Designing a helical minibinder against a DUF952 protein

The target was a DUF952 domain-containing protein from Alphaproteobacteria, possibly one domain of it: MERAFVYKLLTEEEWQAAESVGHAASALDQADGYIHLSTRAQLAETARRHFSGRGRIRLLEFDSAVLAPLRWEPSRGGDIFPHLYGPLEIGKAQAGWWLEPDKDGAPGLPEDLQ

The starting design was an 87-residue minibinder: SEEAERRLAERVERELRELFELALEQGGDRFSLEEAEGVLRWAVRNLVRRYGRDLEDRAEVAERILERLRERLEEIYEEARRRVAAR

A model of the two together, with the target as the first chain:
């Protein structure tokens, strides 16, 4: 399984907060006690399921090698997701995009994301 | 209570040591003492919130635990390095 890159989705409000303090966390991250991340393969479903109807969404890409400590753990569905047990410093992102909602309100992934 | 705060602090330190060991296994020298300080601050905040719900002044408790562990940060970090190196 390719695990070279991991991704973070943030609402615009969450991104604005992250810009002010230098590290990012969603409400779910704060409730669960670790930072939820996605692989490239997990990104479309995560965006649709959890970020539909939220306006434009900030997407950040990280090299997984610069994030530690990172645990790969099963979720409720049994799929393995990357979880960061530390601060997600936005300055470590190697790329970022704004995702615009499609006609159904789901964030559209950019074509150059590969 | 003071005993509950002490038990929480011990749990936080134990979890912190595990996180440092994992981060050192993954990142080696890239996981520096500066990185470890960031993990410490994050871990104290999140673990006190999660496991200290019976305490009234959780923010003040978190600050006390953070300061105590910060004073020992280098010791804890270096012990984790030794443990990882011994594997």
């Amino acid at each position: 399984m390719e695990r070279a890159f991991v991704y973070k989705l943030l609402t615009e409000e969450e991104w604005q907060a992250a810009e002010s303090v230098g590290h990012a966390a969603s409400a779910l991250d704060q409730a669960d006690g670790y930072i939820h991340l996605s692989t490239r393969a997990q990104l479309a479903e995560t965006a649709r399921r959890h970020f539909s109807g939220r306006g434009r969404i900030r997407l950040l890409e990280f090299d997984s090698a610069v994030l530690a400590p990172l645990r790969w753990e099963p979720s409720r569905g049994g799929d393995i997701f990357p979880h960061l047990y530390g601060p997600l410093e936005i300055g470590k992102a190697q790329a970022g995009w704004w995702l615009e909602p499609d006609k159904d309100g789901a964030p559209g992934l950019p074509e150059d994301l590969q | 209570s003071e005993e509950a705060e002490r038990r929480l602090a011990e749990r936080v330190e134990r979890e912190l040591r595990e996180l440092f060991e994992l981060a050192l296994e993954q990142g080696g020298d890239r996981f520096s003492l500066e990185e470890a300080e960031g993990v410490l601050r994050w871990a104290v905040r999140n673990l006190v919130r999660r496991y200290g719900r019976d305490l009234e002044d959780r923010a003040e408790v978190a600050e006390r635990i953070l300061e105590r562990l910060r004073e020992r940060l280098e010791e804890i970090y270096e012990e984790a390095r030794r443990r990882v190196a011994a594997r």

The site centered on target residues A65 to R71 and Y85 to P87, flanked by Q30 to Y34 and by K92. From the binder's first helix, L19, L22 and A23 gathered around target P69, while Q26 hydrogen-bonded to the backbone of target L70. From its second helix, W42 lay against target Y34, Y85, G86 and P87, N46 touched target G33, and E35 formed a salt bridge with target K92.

All structures and binding changes here came from computation, and none was observed experimentally. Each variant was built on and compared with the best design so far, the reference, and every substitution was in the binder.

L22K/A23V/Q26H/R30E was predicted to bind far worse. It could not be placed reliably on the target, so explanations rested on the old contacts. Lysine replaced a leucine lying against target P69 and R71, possibly setting two positive charges together, and histidine replaced the glutamine that bonded to target L70.

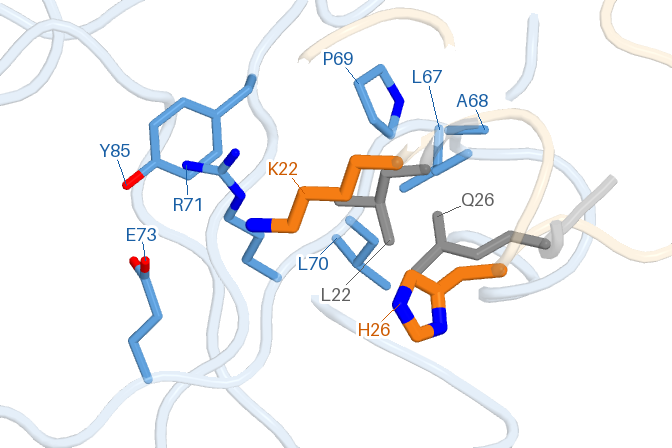
Q26H and L22K are laid onto the earlier pose near target P69, L70 and R71, with old side chains gray, new ones orange and target residues blue. Each close-up shows one of several predicted models, with close polar atoms joined by dashes; the discussion ignores those that don't recur across predictions.

A23M/R30Y was also a much poorer predicted binder, with no dependable pose. Binder A23 had nestled against target A68 and P69, whereas binder R30 only grazed target A65 and V66. Crowding by the longer methionine seemed the likelier cause.

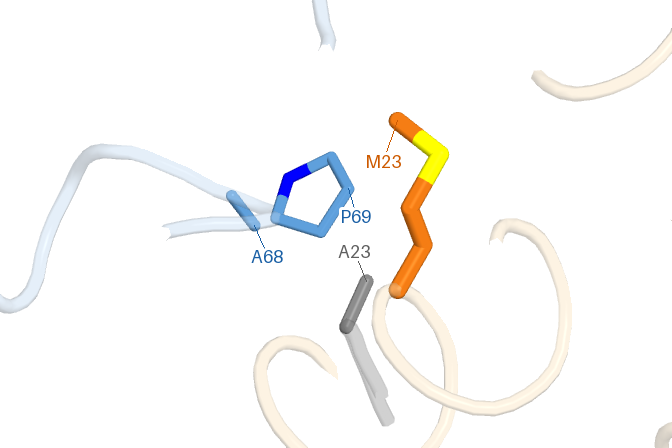
A23M is shown beside target A68 and P69.

F31M/W42K was predicted to be strongly deleterious, and its pose was uncertain. Binder F31 had hardly reached target A68, but W42 had covered the patch around target Y85 and P87. A flexible, charged lysine was probably a poor stand-in for that broad ring.

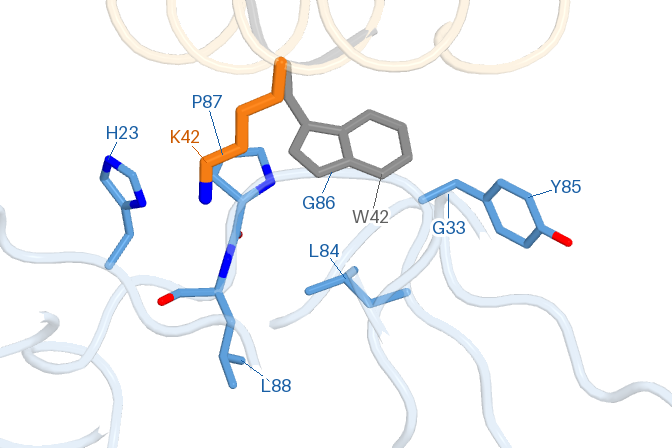
W42K is laid onto the earlier pose near target G33, Y85, G86 and P87.

L19K/A23L/R49P/R50S was predicted to bind much worse, again without a credible pose. It put a charge where binder L19 had met target P69 and Y85, enlarged position 23, and placed proline in the second helix. Any of these could have been responsible.

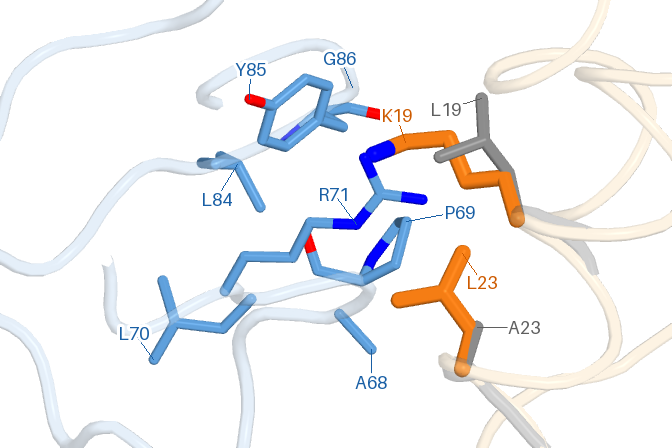
A23L and L19K are laid onto the earlier pose near target A68, P69 and Y85.

R30E/F31W/W42S/R49N was predicted to be harmful. The binder shifted, with S42 and N49 hydrogen-bonding to the backbones of target G33 and A31, W31 resting on target P69, and E15 and E18 pairing with target R71. These gains apparently did not repay the loss of the tryptophan's packing at position 42 and of binder E35's bridge to target K92.

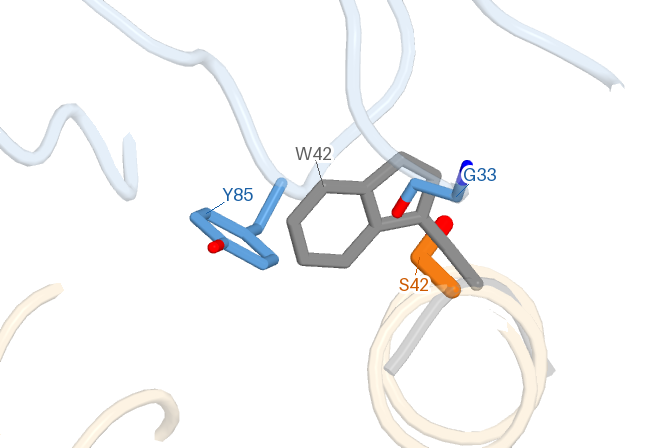
W42S is shown near target G33 and Y85, with the old binder laid onto the new pose.

G27E/R53P was a poorer predicted binder. Binder E27 reached target A68, which glycine had not, and binder V39 settled onto target P69, while position 53 stayed out of contact. The added contacts did not explain the decline.

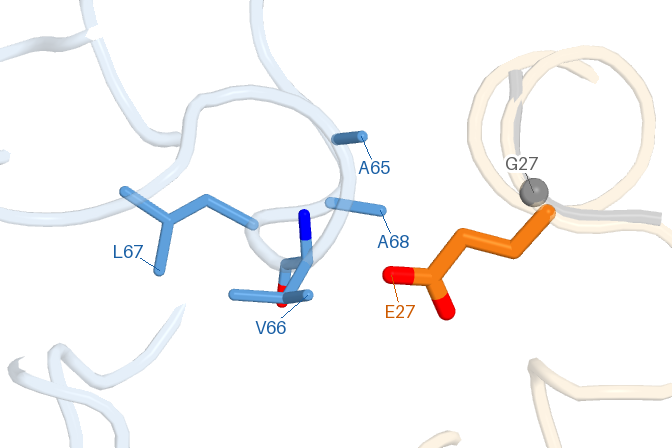
G27E is shown near target A65, V66, L67 and A68.

L22E/E37L was predicted to bind better and became the reference. Leucine at binder position 22 had packed against target P69 and R71, and glutamate instead formed a salt bridge with that arginine. Position 37 made no lasting contact either way, so the charge pair was the more plausible source of the gain.

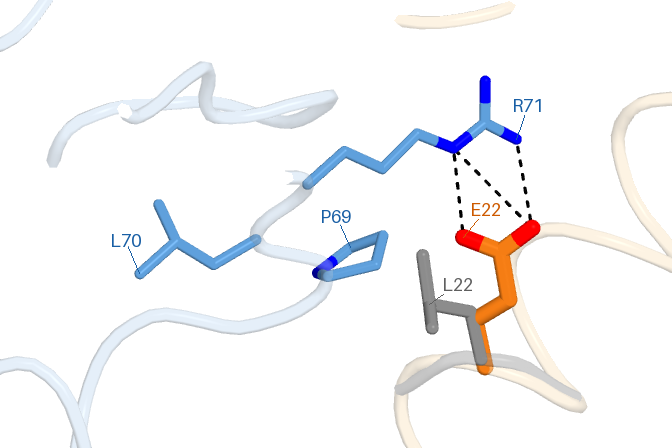
L22E is shown beside target P69, L70 and R71.

G27K/V39I/E71A was predicted to be beneficial and was carried forward. Binder K27 lay along target V66 and A68 and hydrogen-bonded to the V66 backbone, despite the nearby positive charge of target K92. Lysine can donate a hydrogen bond to a backbone carbonyl, which the glutamate tried earlier could not, and that may have mattered. Binder I39 only brushed the target, as valine had, and binder position 71 stayed clear of it.

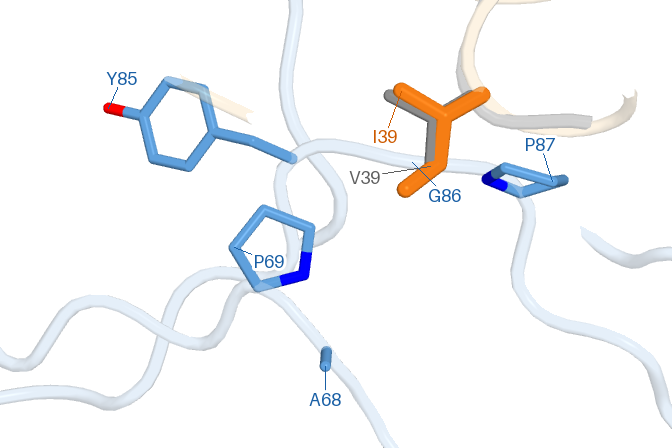
V39I is shown near target A68, P69, Y85, G86 and P87.

L33Y/V61A was predicted to be neutral, so the reference stayed. Neither binder position held a contact with the target before or after. A new hydrogen bond from binder R50 to the backbone of target A31 brought no evident benefit.

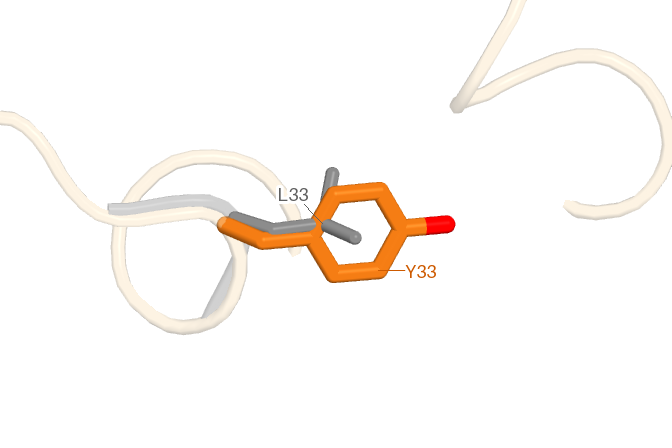
L33Y is shown with no target residue close enough to draw.

E22Q/W42Y was predicted to bind far worse. Binder Q22 still hydrogen-bonded to target R71 but lacked the charge for a salt bridge. Binder Y42 kept target G86 and P87 and reached I35, but gave up G33 and Y85. Both substitutions looked conservative, yet each removed something specific, and their effects could not be separated.

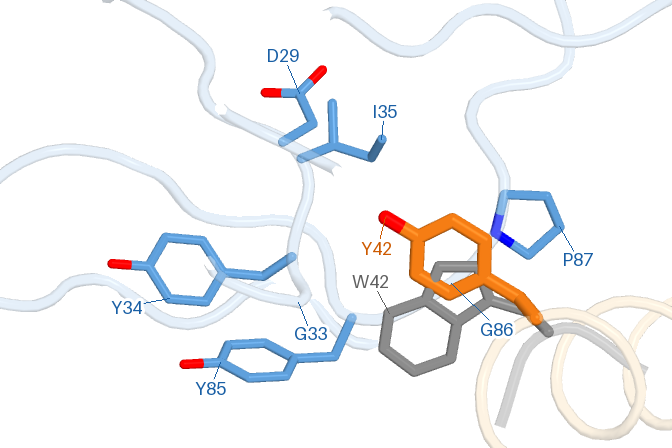
W42Y is shown near target G33, I35, Y85, G86 and P87.

A43L/R45Q/N46V/R53K was a better predicted binder and became the reference. Only binder position 46 steadily touched the target, meeting G33 as either asparagine or valine. A compact nonpolar side chain may have suited that exposed stretch of backbone, but the contacts did not reveal which substitution helped.

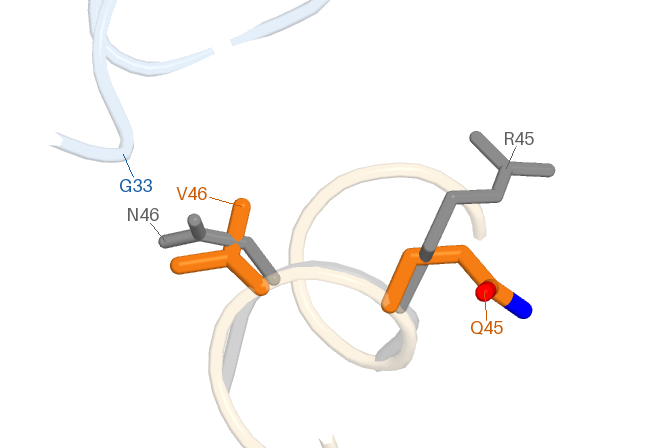
N46V and R45Q are shown near target G33.

E22L/A23G/I39V/R58P was predicted to be very harmful. Restoring leucine at binder position 22 traded the salt bridge to target R71 for packing, and G23 scarcely reached target A68 and P69. Binder F31 and V39 gained packing on target P69, evidently too little to compensate. Glycine and proline might also have destabilized their helices.

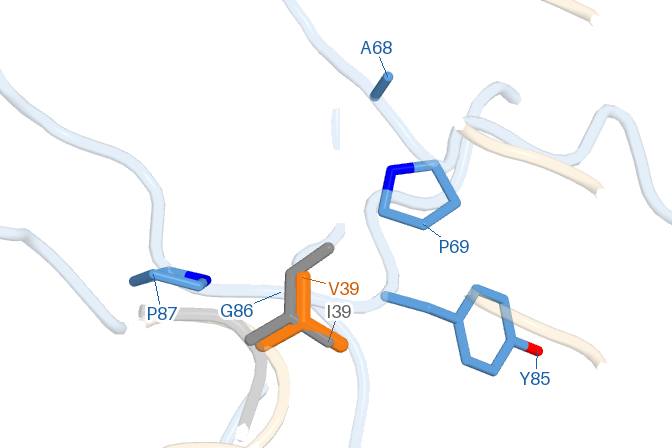
I39V is shown near target A68, P69, Y85, G86 and P87.

L19I/A23V was a far poorer predicted binder. Binder I19 kept target P69 but lost Y85, while V23 still met target A68 and P69. Both new side chains branch close to the backbone, which helices tend to disfavor and which may have spoiled a close fit.

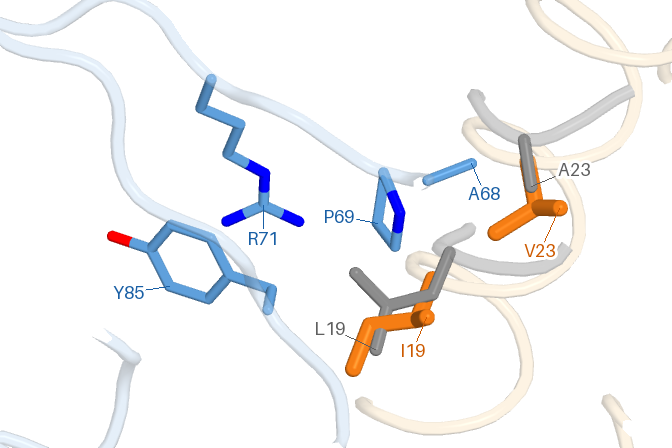
L19I and A23V are shown near target A68, P69, R71 and Y85.

A23Y/R49K was predicted to be severely deleterious and gave no trustworthy pose. Tyrosine probably could not fit where alanine had met target A68 and P69. The variant also replaced binder R49, which in the reference hydrogen-bonded to the backbone of target Q30.

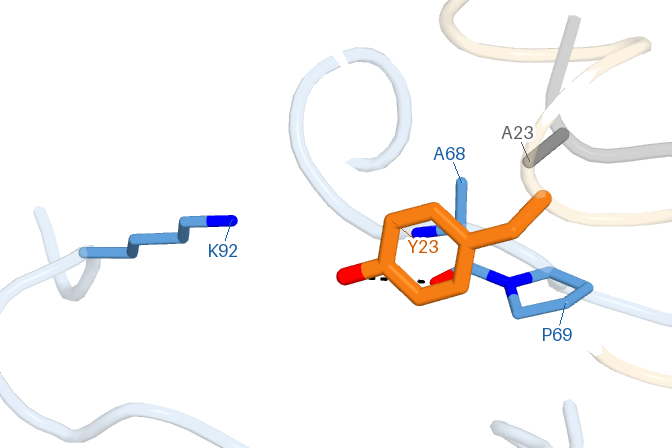
A23Y is shown near target A68, P69 and K92.

A23L/K27M/E35Q/R49L was predicted to bind much worse, with its placement unresolved. Besides enlarging binder position 23, it removed the groups that had bonded to the backbones of target V66 and Q30 and the charge that had paired with target K92. No single loss could be blamed.

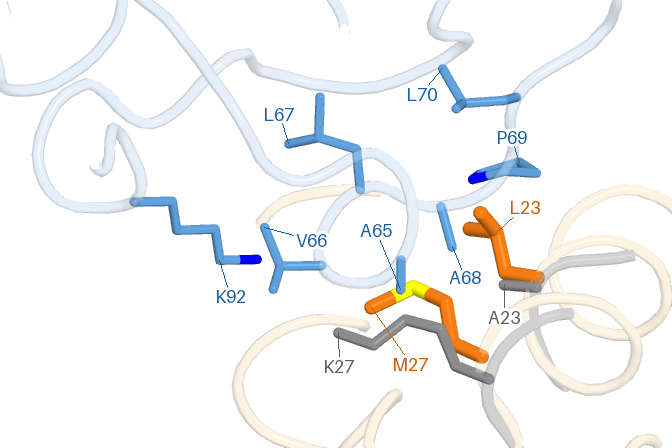
K27M and A23L are laid onto the earlier pose near target V66, A68, P69 and K92.

E35F/V46I was predicted to be highly deleterious and likewise lacked a reliable pose. Phenylalanine could not reproduce binder E35's salt bridge with target K92, which seemed the larger change, although isoleucine may also have crowded target G33.

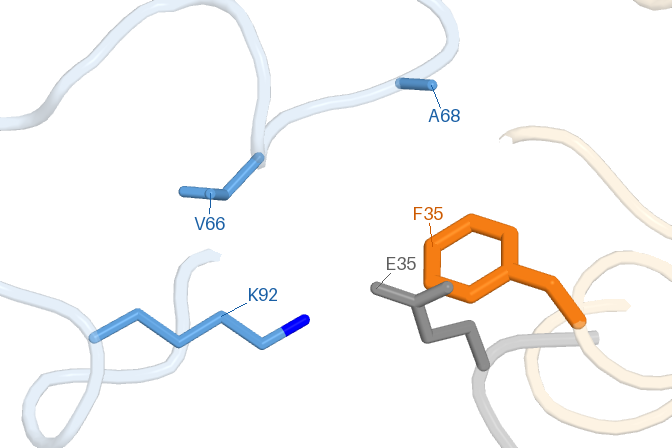
E35F is shown near target V66, A68 and K92.

The best design therefore carried L22E/G27K/E37L/V39I/A43L/R45Q/N46V/R53K/E71A. It was predicted to bind far better than the start, with a confidently modelled interface, and its sequence was: SEEAERRLAERVERELRELFEEALEQKGDRFSLEEALGILRWLVQVLVRRYGKDLEDRAEVAERILERLRARLEEIYEEARRRVAAR

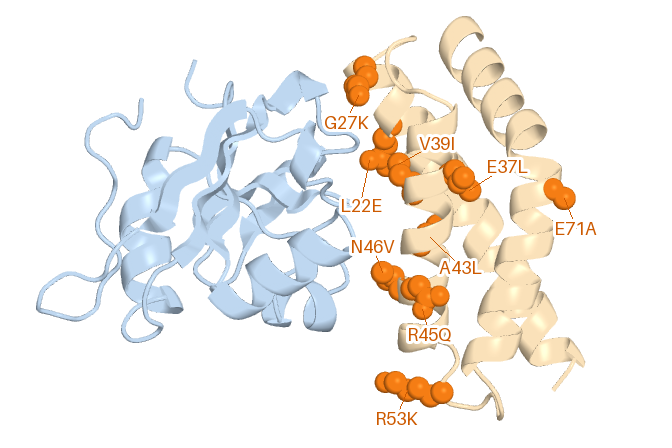
The whole final complex is shown with the target pale blue, the binder pale orange and side chains that differ from the start as orange spheres.

Because substitutions always came in groups, the lessons about single positions remained inferences. At the center, the predictions favored binder L19 against target P69 and Y85, a small alanine at 23 against target A68 and P69, and tryptophan at 42 across target G33 and Y85 to P87, with a compact valine at 46 beside it.

Around that core, they favored acidic side chains at binder positions 22 and 35, facing target R71 and K92. They also favored long hydrogen-bond donors, with binder Q26, K27, R49 and R50 reaching the backbones of target L70, V66, Q30 and D32, respectively. The changes to avoid, on these predictions, were enlarging or removing the side chain at 23, replacing L19 or W42 even with close relatives, giving up either salt bridge, and putting proline into a helix.